# A minibinder interface with a PemK/MazF family toxin

The target was a bacterial PemK/MazF family toxin from a type II toxin-antitoxin system.

Target sequence: METPNQKRRPVLVVSRDEVIPVLNNVVVAPITSTIRNIPTCIPVGPDEGIDHDSVATFDNLAAVPKSVLTKRLGKLSADGRRRICEALAAVANC

Starting design, a 66-residue minibinder: MKLRKLPLTEKNIKLLRKYFSDEEVKKMQEKKAKVFMLESNGKTAFIILYEDEDDPGIIYEAKIIN

Predicted structure:
């Protein structure tokens, strides 16, 4: 299916796919089981398709090609979505 | 990693037209979108948020090389 030298990790895709940018890059926040209760970390868990309680960390945003996204695991909750703008503002203004 | 908020000024609209169609940029203006630009690892990407849309982030498995 994929190359054997790549690691697979869950990420939150923060960019909308509805818009067609020339670059075909999207912004992702990595998901980690290292829990921090701070504004730049959004909780995710089984309701969002993640096996254990985790956070999507906006302190480590990355621009990646869409082609690295392989399997849809789930969707951020309404509460998590409400926090996206706040997390972005906190990162962008620091 | 550098994340910048792009207010929809005349200058930033010209920048966005390098990456998006005129129709897409007009939608951003009409809907008063919050736009962010990320530069990371030599790549550029954008986040466009509309206040009244309920399209939350999708969670994927991704192939990421450390």
């Amino acid at each position: 299916m994929e190359t054997p030298n790549q690691k697979r990790r869950p990420v939150l895709v923060v960019s909308r796919d509805e818009v067609i940018p020339v670059l075909n890059n999207v912004v992702v926040a990595p998901i980690t089981s290292t829990i921090r209760n701070i504004p730049t970390c959004i909780p995710v868990g089984p309701d969002e398709g993640i096996d254990h309680d985790s956070v999507a960390t906006f302190d480590n945003l990355a621009a990646v090609p869409k082609s690295v996204l392989t399997k849809r695991l789930g969707k951020l909750s309404a509460d998590g979505r409400r926090r996206i703008c706040e997390a972005l503002a906190a990162v962008a203004n620091c | 990693m550098k994340l910048r908020k792009l207010p929809l000024t005349e200058k930033n609209i010209k920048l966005l037209r390098k990456y998006f169609s005129d129709e897409e940029v007009k939608k951003m203006q009409e809907k008063k979108a919050k736009v962010f630009m990320l530069e990371s690892n030599g790549k550029t990407a954008f986040i466009i948020l509309y206040e009244d849309e309920d399209d939350p982030g999708i969670i994927y498995e991704a192939k990421i090389i450390n």

The binding site spanned the target's strand segments around Val11, Val27, Ala63 and Arg72, the loop bearing Arg16, and the helix bearing Arg81 and Leu88. All structures and outcomes here were computed from predicted complexes, and none was confirmed by experiment.

## The first strand and neighboring contacts

The first trial combined K34E and L38E, and computed binding went down sharply. The binder's Lys34 had rested against target Cys85, and its Leu38 against Val27, Leu61, Ala62 and Ala63. The variant could not be placed reliably. A carboxylate would plausibly suit that nonpolar patch poorly, but either substitution could have contributed.

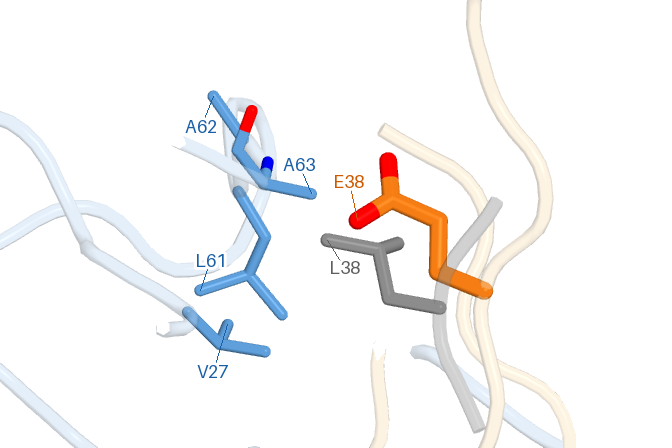
L38E, with the variant laid onto the earlier design's pose, shows the old side chain in gray, the new in orange, and target Val27, Leu61, Ala62 and Ala63 in blue. In every panel, a dashed line is a polar contact in that particular model; the text counts only contacts that most of the models share.

With L3N and I58M, computed binding also fell steeply, again leaving the pose uncertain. Binder Leu3 had touched target Leu61, Val91 and Ala92, while binder Ile58 had lain against Arg72 and Lys75. Polar asparagine may have fitted the hydrophobic surface badly, although its effect could not be separated from that of methionine.

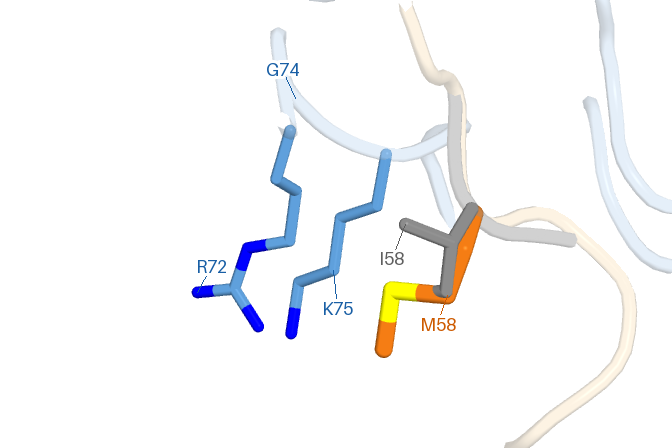
I58M is shown with target Arg72, Gly74 and Lys75.

## The third strand and its surroundings

G57V and I58Y together sent computed binding up. Binder Gly57 had offered only a backbone hydrogen bond to target Leu76; valine kept it and added packing against Leu12, Leu76, Arg81 and Ile84. Tyr58 retained the isoleucine's contacts with target Val13, Arg72 and Lys75. Filling the space beside the glycine was a plausible explanation, though neither substitution was tested alone. Both were carried forward.

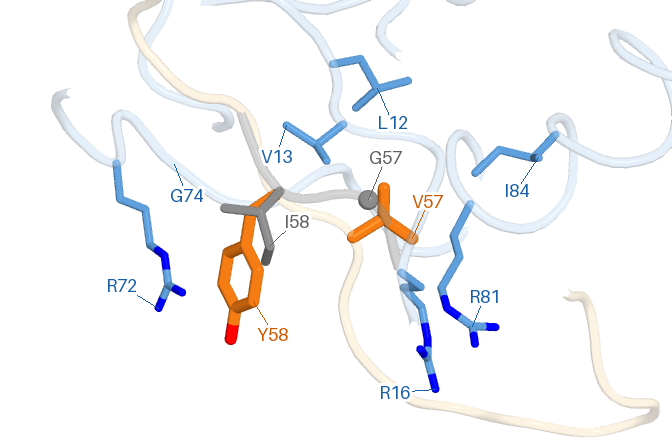
G57V and I58Y are shown among target Leu12, Val13, Arg72, Arg81 and Ile84.

Y50R with K63D left computed binding about level with the best design so far. Binder Arg50 formed a salt bridge with target Glu18, where tyrosine had made no lasting contact, and Asp63 paired with target Arg8, where lysine had placed a like charge. However, packing on target Gln6 and Thr70 disappeared, as did the bridge from binder Asp55 to target Arg16, perhaps offsetting the better charge pairing. The variant was set aside.

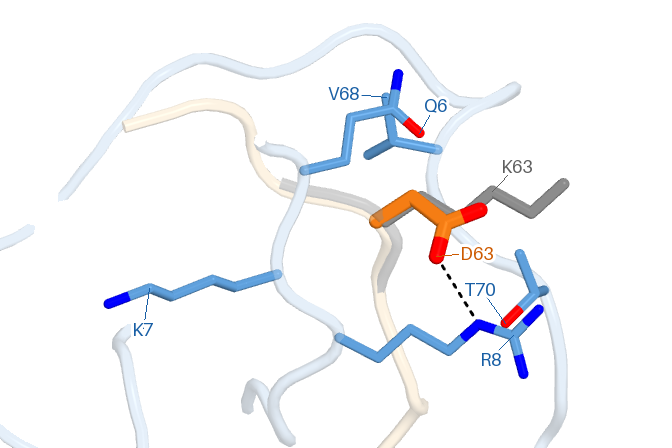
K63D is shown near target Gln6, Arg8, Val68 and Thr70.

K63L alone made no appreciable difference to computed binding and was not retained. Leucine removed the like charge near target Arg8, keeping the contact with Gln6 and the backbone bond to Val68 but losing Thr70. That repulsion apparently cost little.

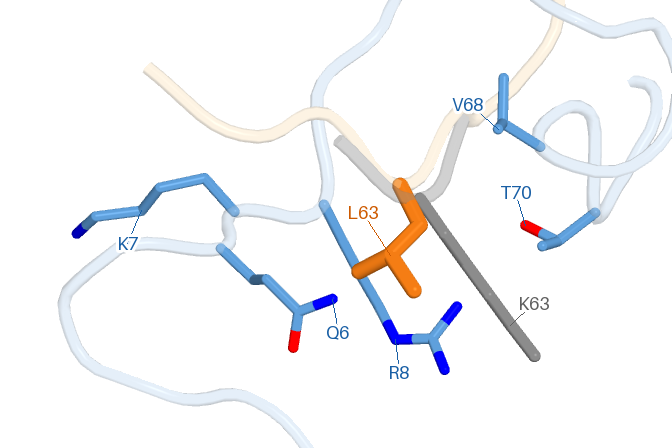
K63L is shown beside target Gln6, Arg8, Val68 and Thr70.

Computed binding went down with A45V and A62V. At binder position 45, valine touched target Val27 in place of Asn25, Val26 and Ala63. At position 62, it added packing on target Arg9 and Leu69 to that on Val11 and Val68. Binder Leu38 meanwhile lost target Leu61 and Ala63, suggesting that one or both branched side chains had shifted the fit.

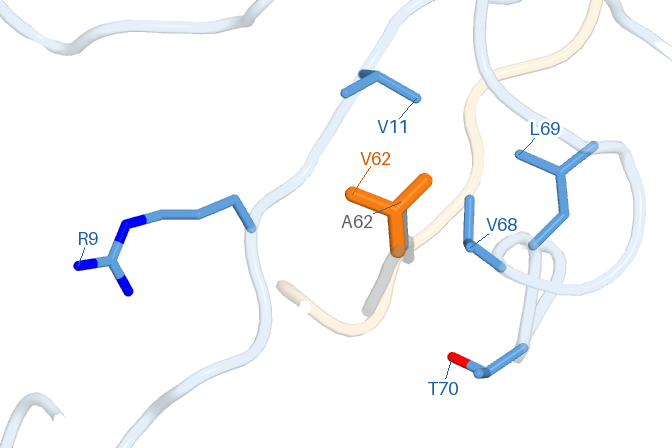
A62V is shown with target Arg9, Val11, Val68 and Leu69.

After Y60F, computed binding held steady, and the tyrosine stayed. Phenylalanine lost the hydrogen bond to target Arg72 but preserved the backbone bond to Val11 and the packing on Val13, Leu69, Lys71 and Arg72. The hydroxyl therefore seemed dispensable.

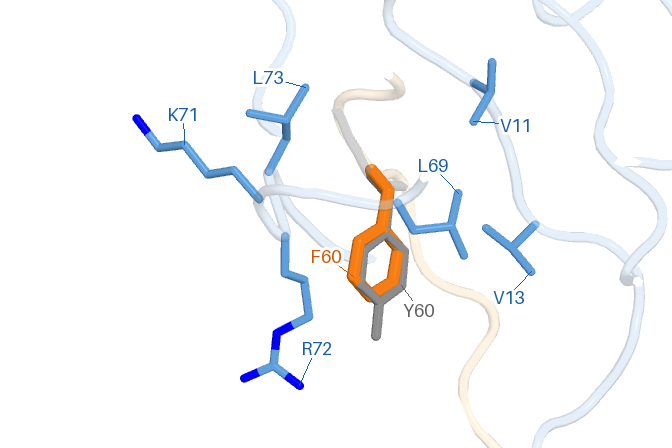
Y60F is shown among target Val11, Val13, Leu69, Lys71 and Arg72.

I65L likewise left computed binding essentially unchanged. Leucine settled against target Asn5, which isoleucine had only grazed, but this contact at the end of the interface apparently added little, and the substitution was dropped.

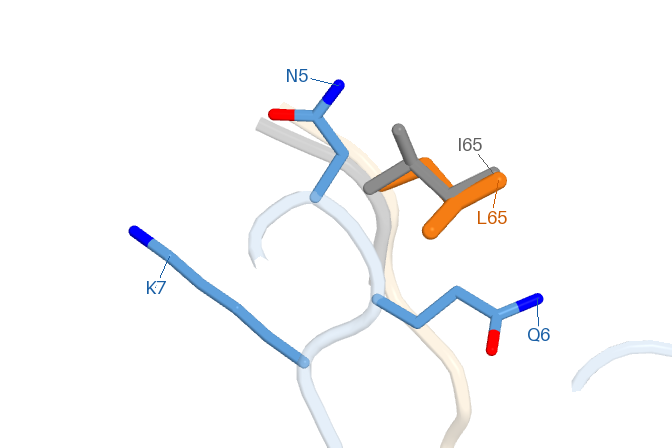
I65L is shown next to target Asn5, Gln6 and Lys7.

The pairing of Y58F and K63Y brought computed binding down. Binder Phe58 kept the tyrosine's contacts, while Tyr63 gained a hydrogen bond to target Gln6 and packing on Arg8. Elsewhere, binder Lys27 approached the like charge of target Arg16, and binder Glu53 lost a hydrogen bond to Arg81. The contacts at the substituted positions did not explain the decline.

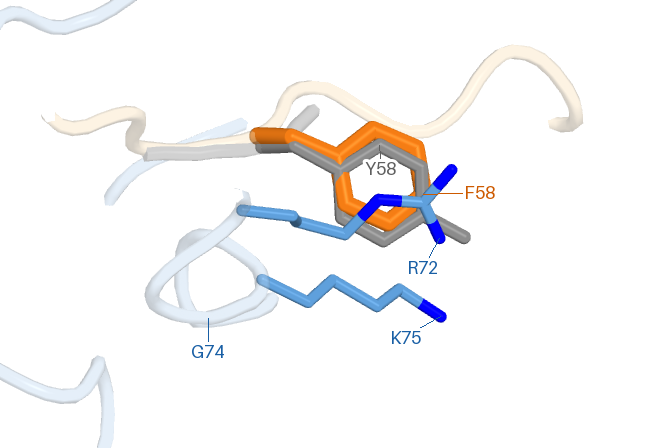
Y58F is shown with target Arg72, Gly74 and Lys75.

## The loops facing target Leu23 and Arg16

Y19I and F20I produced no clear change in computed binding and were not kept. Binder Ile19 gave up the tyrosine's packing on target Leu23 and only brushed Val22. Ile20 packed on Val22, whereas phenylalanine had skimmed Val19 and Pro21. This edge seemed to tolerate either aromatic or aliphatic side chains.

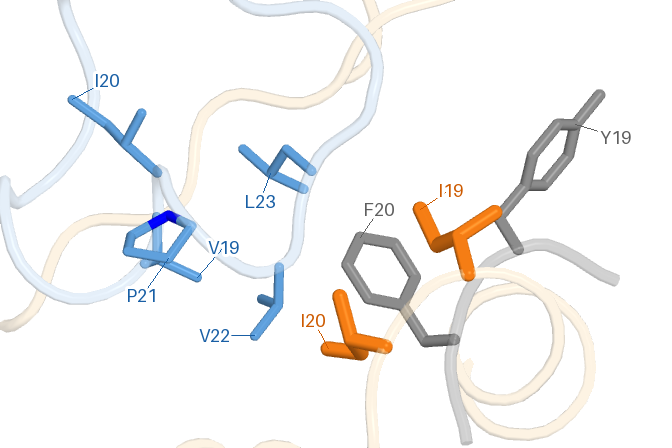
Y19I and F20I are shown beside target Val19, Pro21, Val22 and Leu23.

Computed binding stayed about the same with D55L and I65F, so neither was adopted. Binder Leu55 still lay against target Arg16 but lost the aspartate's salt bridge to it and a hydrogen bond to Arg81. Binder Asp54 formed a bridge to Arg81, possibly compensating. Phe65 found no stable partner.

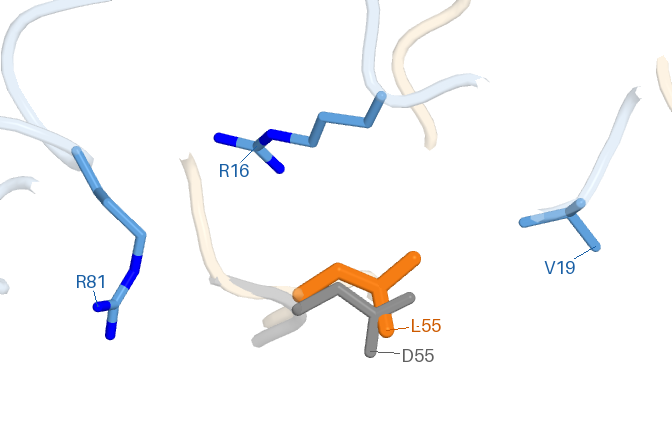
D55L is shown near target Arg16, Val19 and Arg81.

With D55P, computed binding went up, and this variant became the best design so far. Proline also packed on target Arg16 without the aspartate's polar bonds, while binder Asp54 both packed on and formed a salt bridge with Arg81. Because that bridge had appeared with leucine too, it was unlikely to be the whole explanation. Proline's ring restricts the backbone and may have held the loop in a favorable shape.

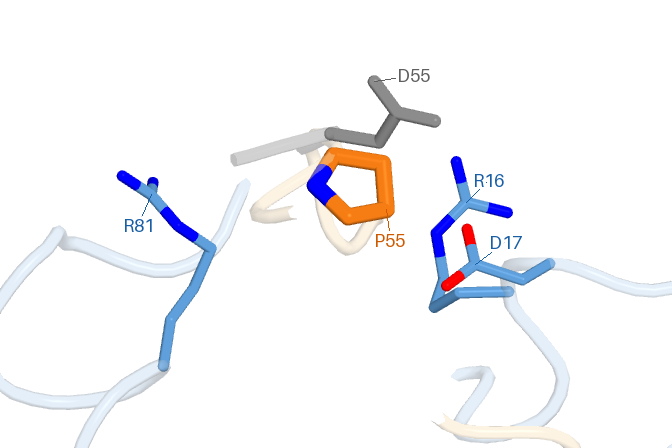
D55P is shown with target Arg16, Asp17 and Arg81.

## Side chains along the paired strands

Y19F with E61Q had little effect on computed binding, and the pair was discarded. Binder Phe19 touched target Leu23 as tyrosine had. Gln61 lost the glutamate's salt bridge to target Arg8 but kept its packing on Arg8 and Leu73 and its backbone bonds to Thr70 and Lys71.

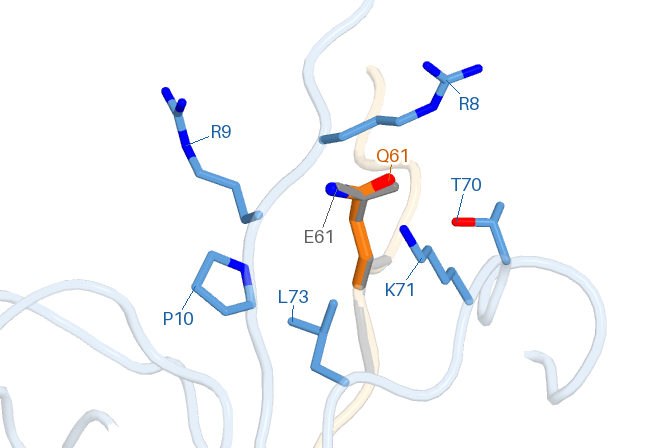
E61Q is shown among target Arg8, Thr70, Lys71 and Leu73.

E61K also left computed binding level and was not taken further. Despite the reversed charge, lysine kept the same backbone bonds and packing, and reached target Arg9 as well. Binder position 61 thus appeared to depend on strand pairing and a long side chain more than on charge.

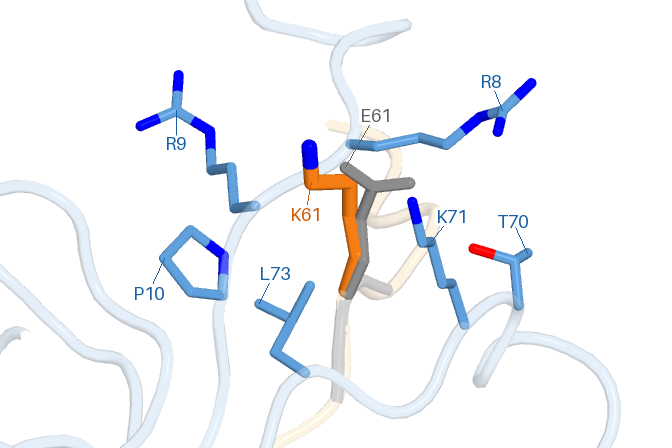
E61K is shown among target Arg8, Arg9, Thr70, Lys71 and Leu73.

Computed binding hardly moved with I64Y. Binder Ile64 had packed on target Lys7 and bonded to its backbone, whereas tyrosine made only a glancing contact. Isoleucine was retained, although these interactions seemed to contribute little.

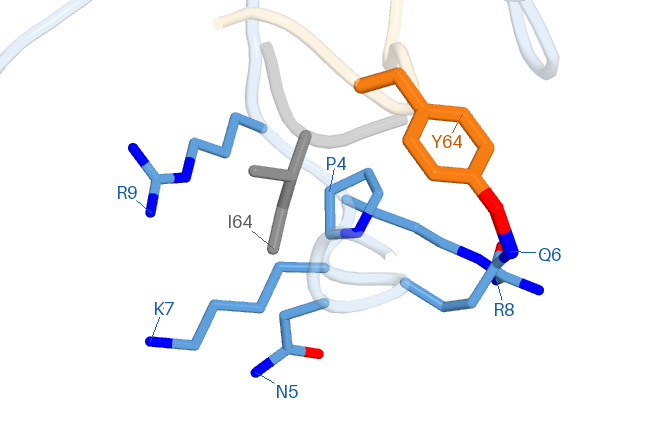
I64Y is shown beside target Gln6, Lys7, Arg8 and Arg9.

A45D and K63E together gave much the same computed binding and were set aside. Binder Asp45 kept target Ala63 and exchanged Asn25 and Val26 for Val27, while Glu63 traded packing on Thr70 for packing and a hydrogen bond with Gln6. Position 45 could therefore accept something larger than alanine, at least in this combination.

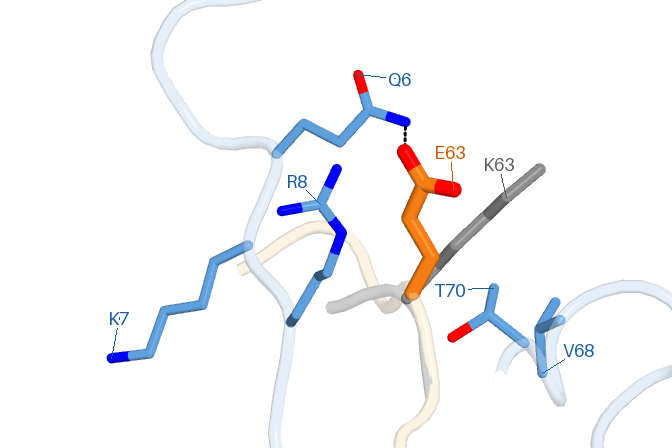
K63E is shown near target Gln6, Arg8, Val68 and Thr70.

For E24L with I65Y, computed binding was again about unchanged. Binder position 24 had no persistent target contact before or after. Tyr65 packed on target Asn5 and Gln6, where isoleucine had lacked a steady partner, but the added contact brought no evident benefit. Neither substitution was kept.

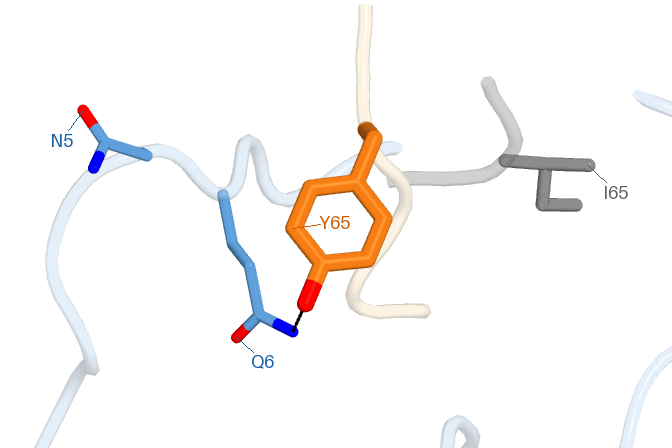
I65Y is shown with target Asn5 and Gln6, with the old binder laid onto the new pose.

## The patch around target Ala63 and other contacts

L38I and D54W took computed binding down. Binder Ile38 held only target Val27, losing the leucine's contacts with Leu61, Ala62 and Ala63, perhaps because isoleucine branches closer to the backbone. Trp54 still packed on target Arg81 but could not form the aspartate's salt bridge. Either loss could have accounted for the result.

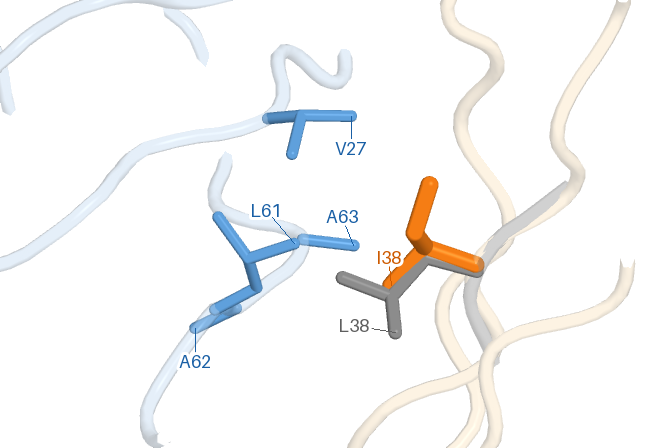
L38I is shown with target Val27, Leu61, Ala62 and Ala63.

When K43Y was combined with K63L, computed binding went up, and both were kept. Binder Tyr43 met the same target residues as lysine, Asn25, Ala63 and Pro65, and its ring may have covered them better. Leu63 exchanged target Thr70 for Gln6, and binder Asn66 gained a backbone bond to target Asn5. The earlier neutral result for K63L hinted at a role for tyrosine, but that trial preceded D55P, and K43Y was never tested alone.

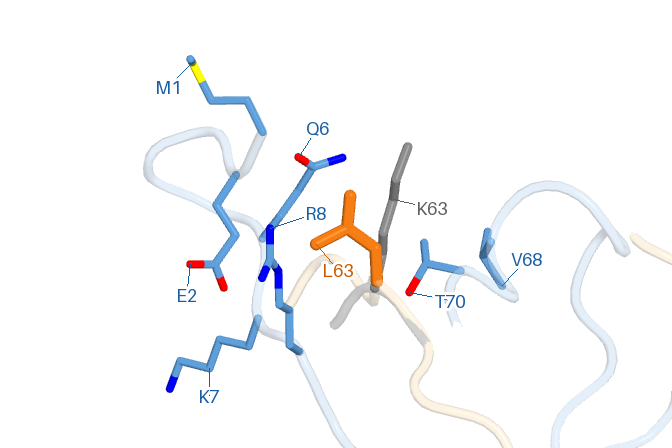
K63L is shown beside target Gln6, Arg8, Val68 and Thr70.

## What the target asked of a binder

The best design overall carried K43Y, D55P, G57V, I58Y and K63L. Its computed binding was far above that of the starting design, and its interface was predicted with confidence.

Final design: MKLRKLPLTEKNIKLLRKYFSDEEVKKMQEKKAKVFMLESNGYTAFIILYEDEDPPVYIYEALIIN

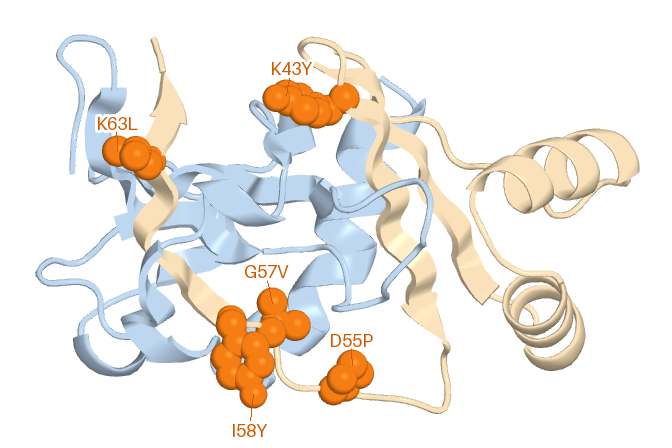
The final complex shows the target in pale blue, the binder in pale orange, and the side chains that differ from the start as orange spheres.

The predictions favored a binder whose residues 57 to 64 paired through their backbone with the target segments Lys7 to Val13 and Val68 to Leu76. Along this stretch, they favored valine at 57 against target Leu12 and Ile84, tyrosine at 58, either tyrosine or phenylalanine at 60, and the original alanine at 62. Binder Ile59 and Ile47 supplied further hydrophobic packing but were never varied. Beside the target's Leu61 to Pro65 segment, the preferred design had leucine at binder positions 3 and 38 and tyrosine at 43. Its loop placed Pro55 against target Arg16 and an acidic residue at 54 against Arg81. Of these preferences, only the gain from proline was isolated by a single substitution.

Binder positions 19, 20, 61, 64 and 65 tolerated the alternatives tried, and changing the charge at 63 offered no clear predicted gain. The predictions cautioned, always through paired substitutions, against polar or charged replacements for Leu3 and Leu38, isoleucine at 38, valines at both 45 and 62, tryptophan at 54, and phenylalanine at 58 with tyrosine at 63. Overall, they favored close nonpolar packing around an intact strand pairing over additional salt bridges.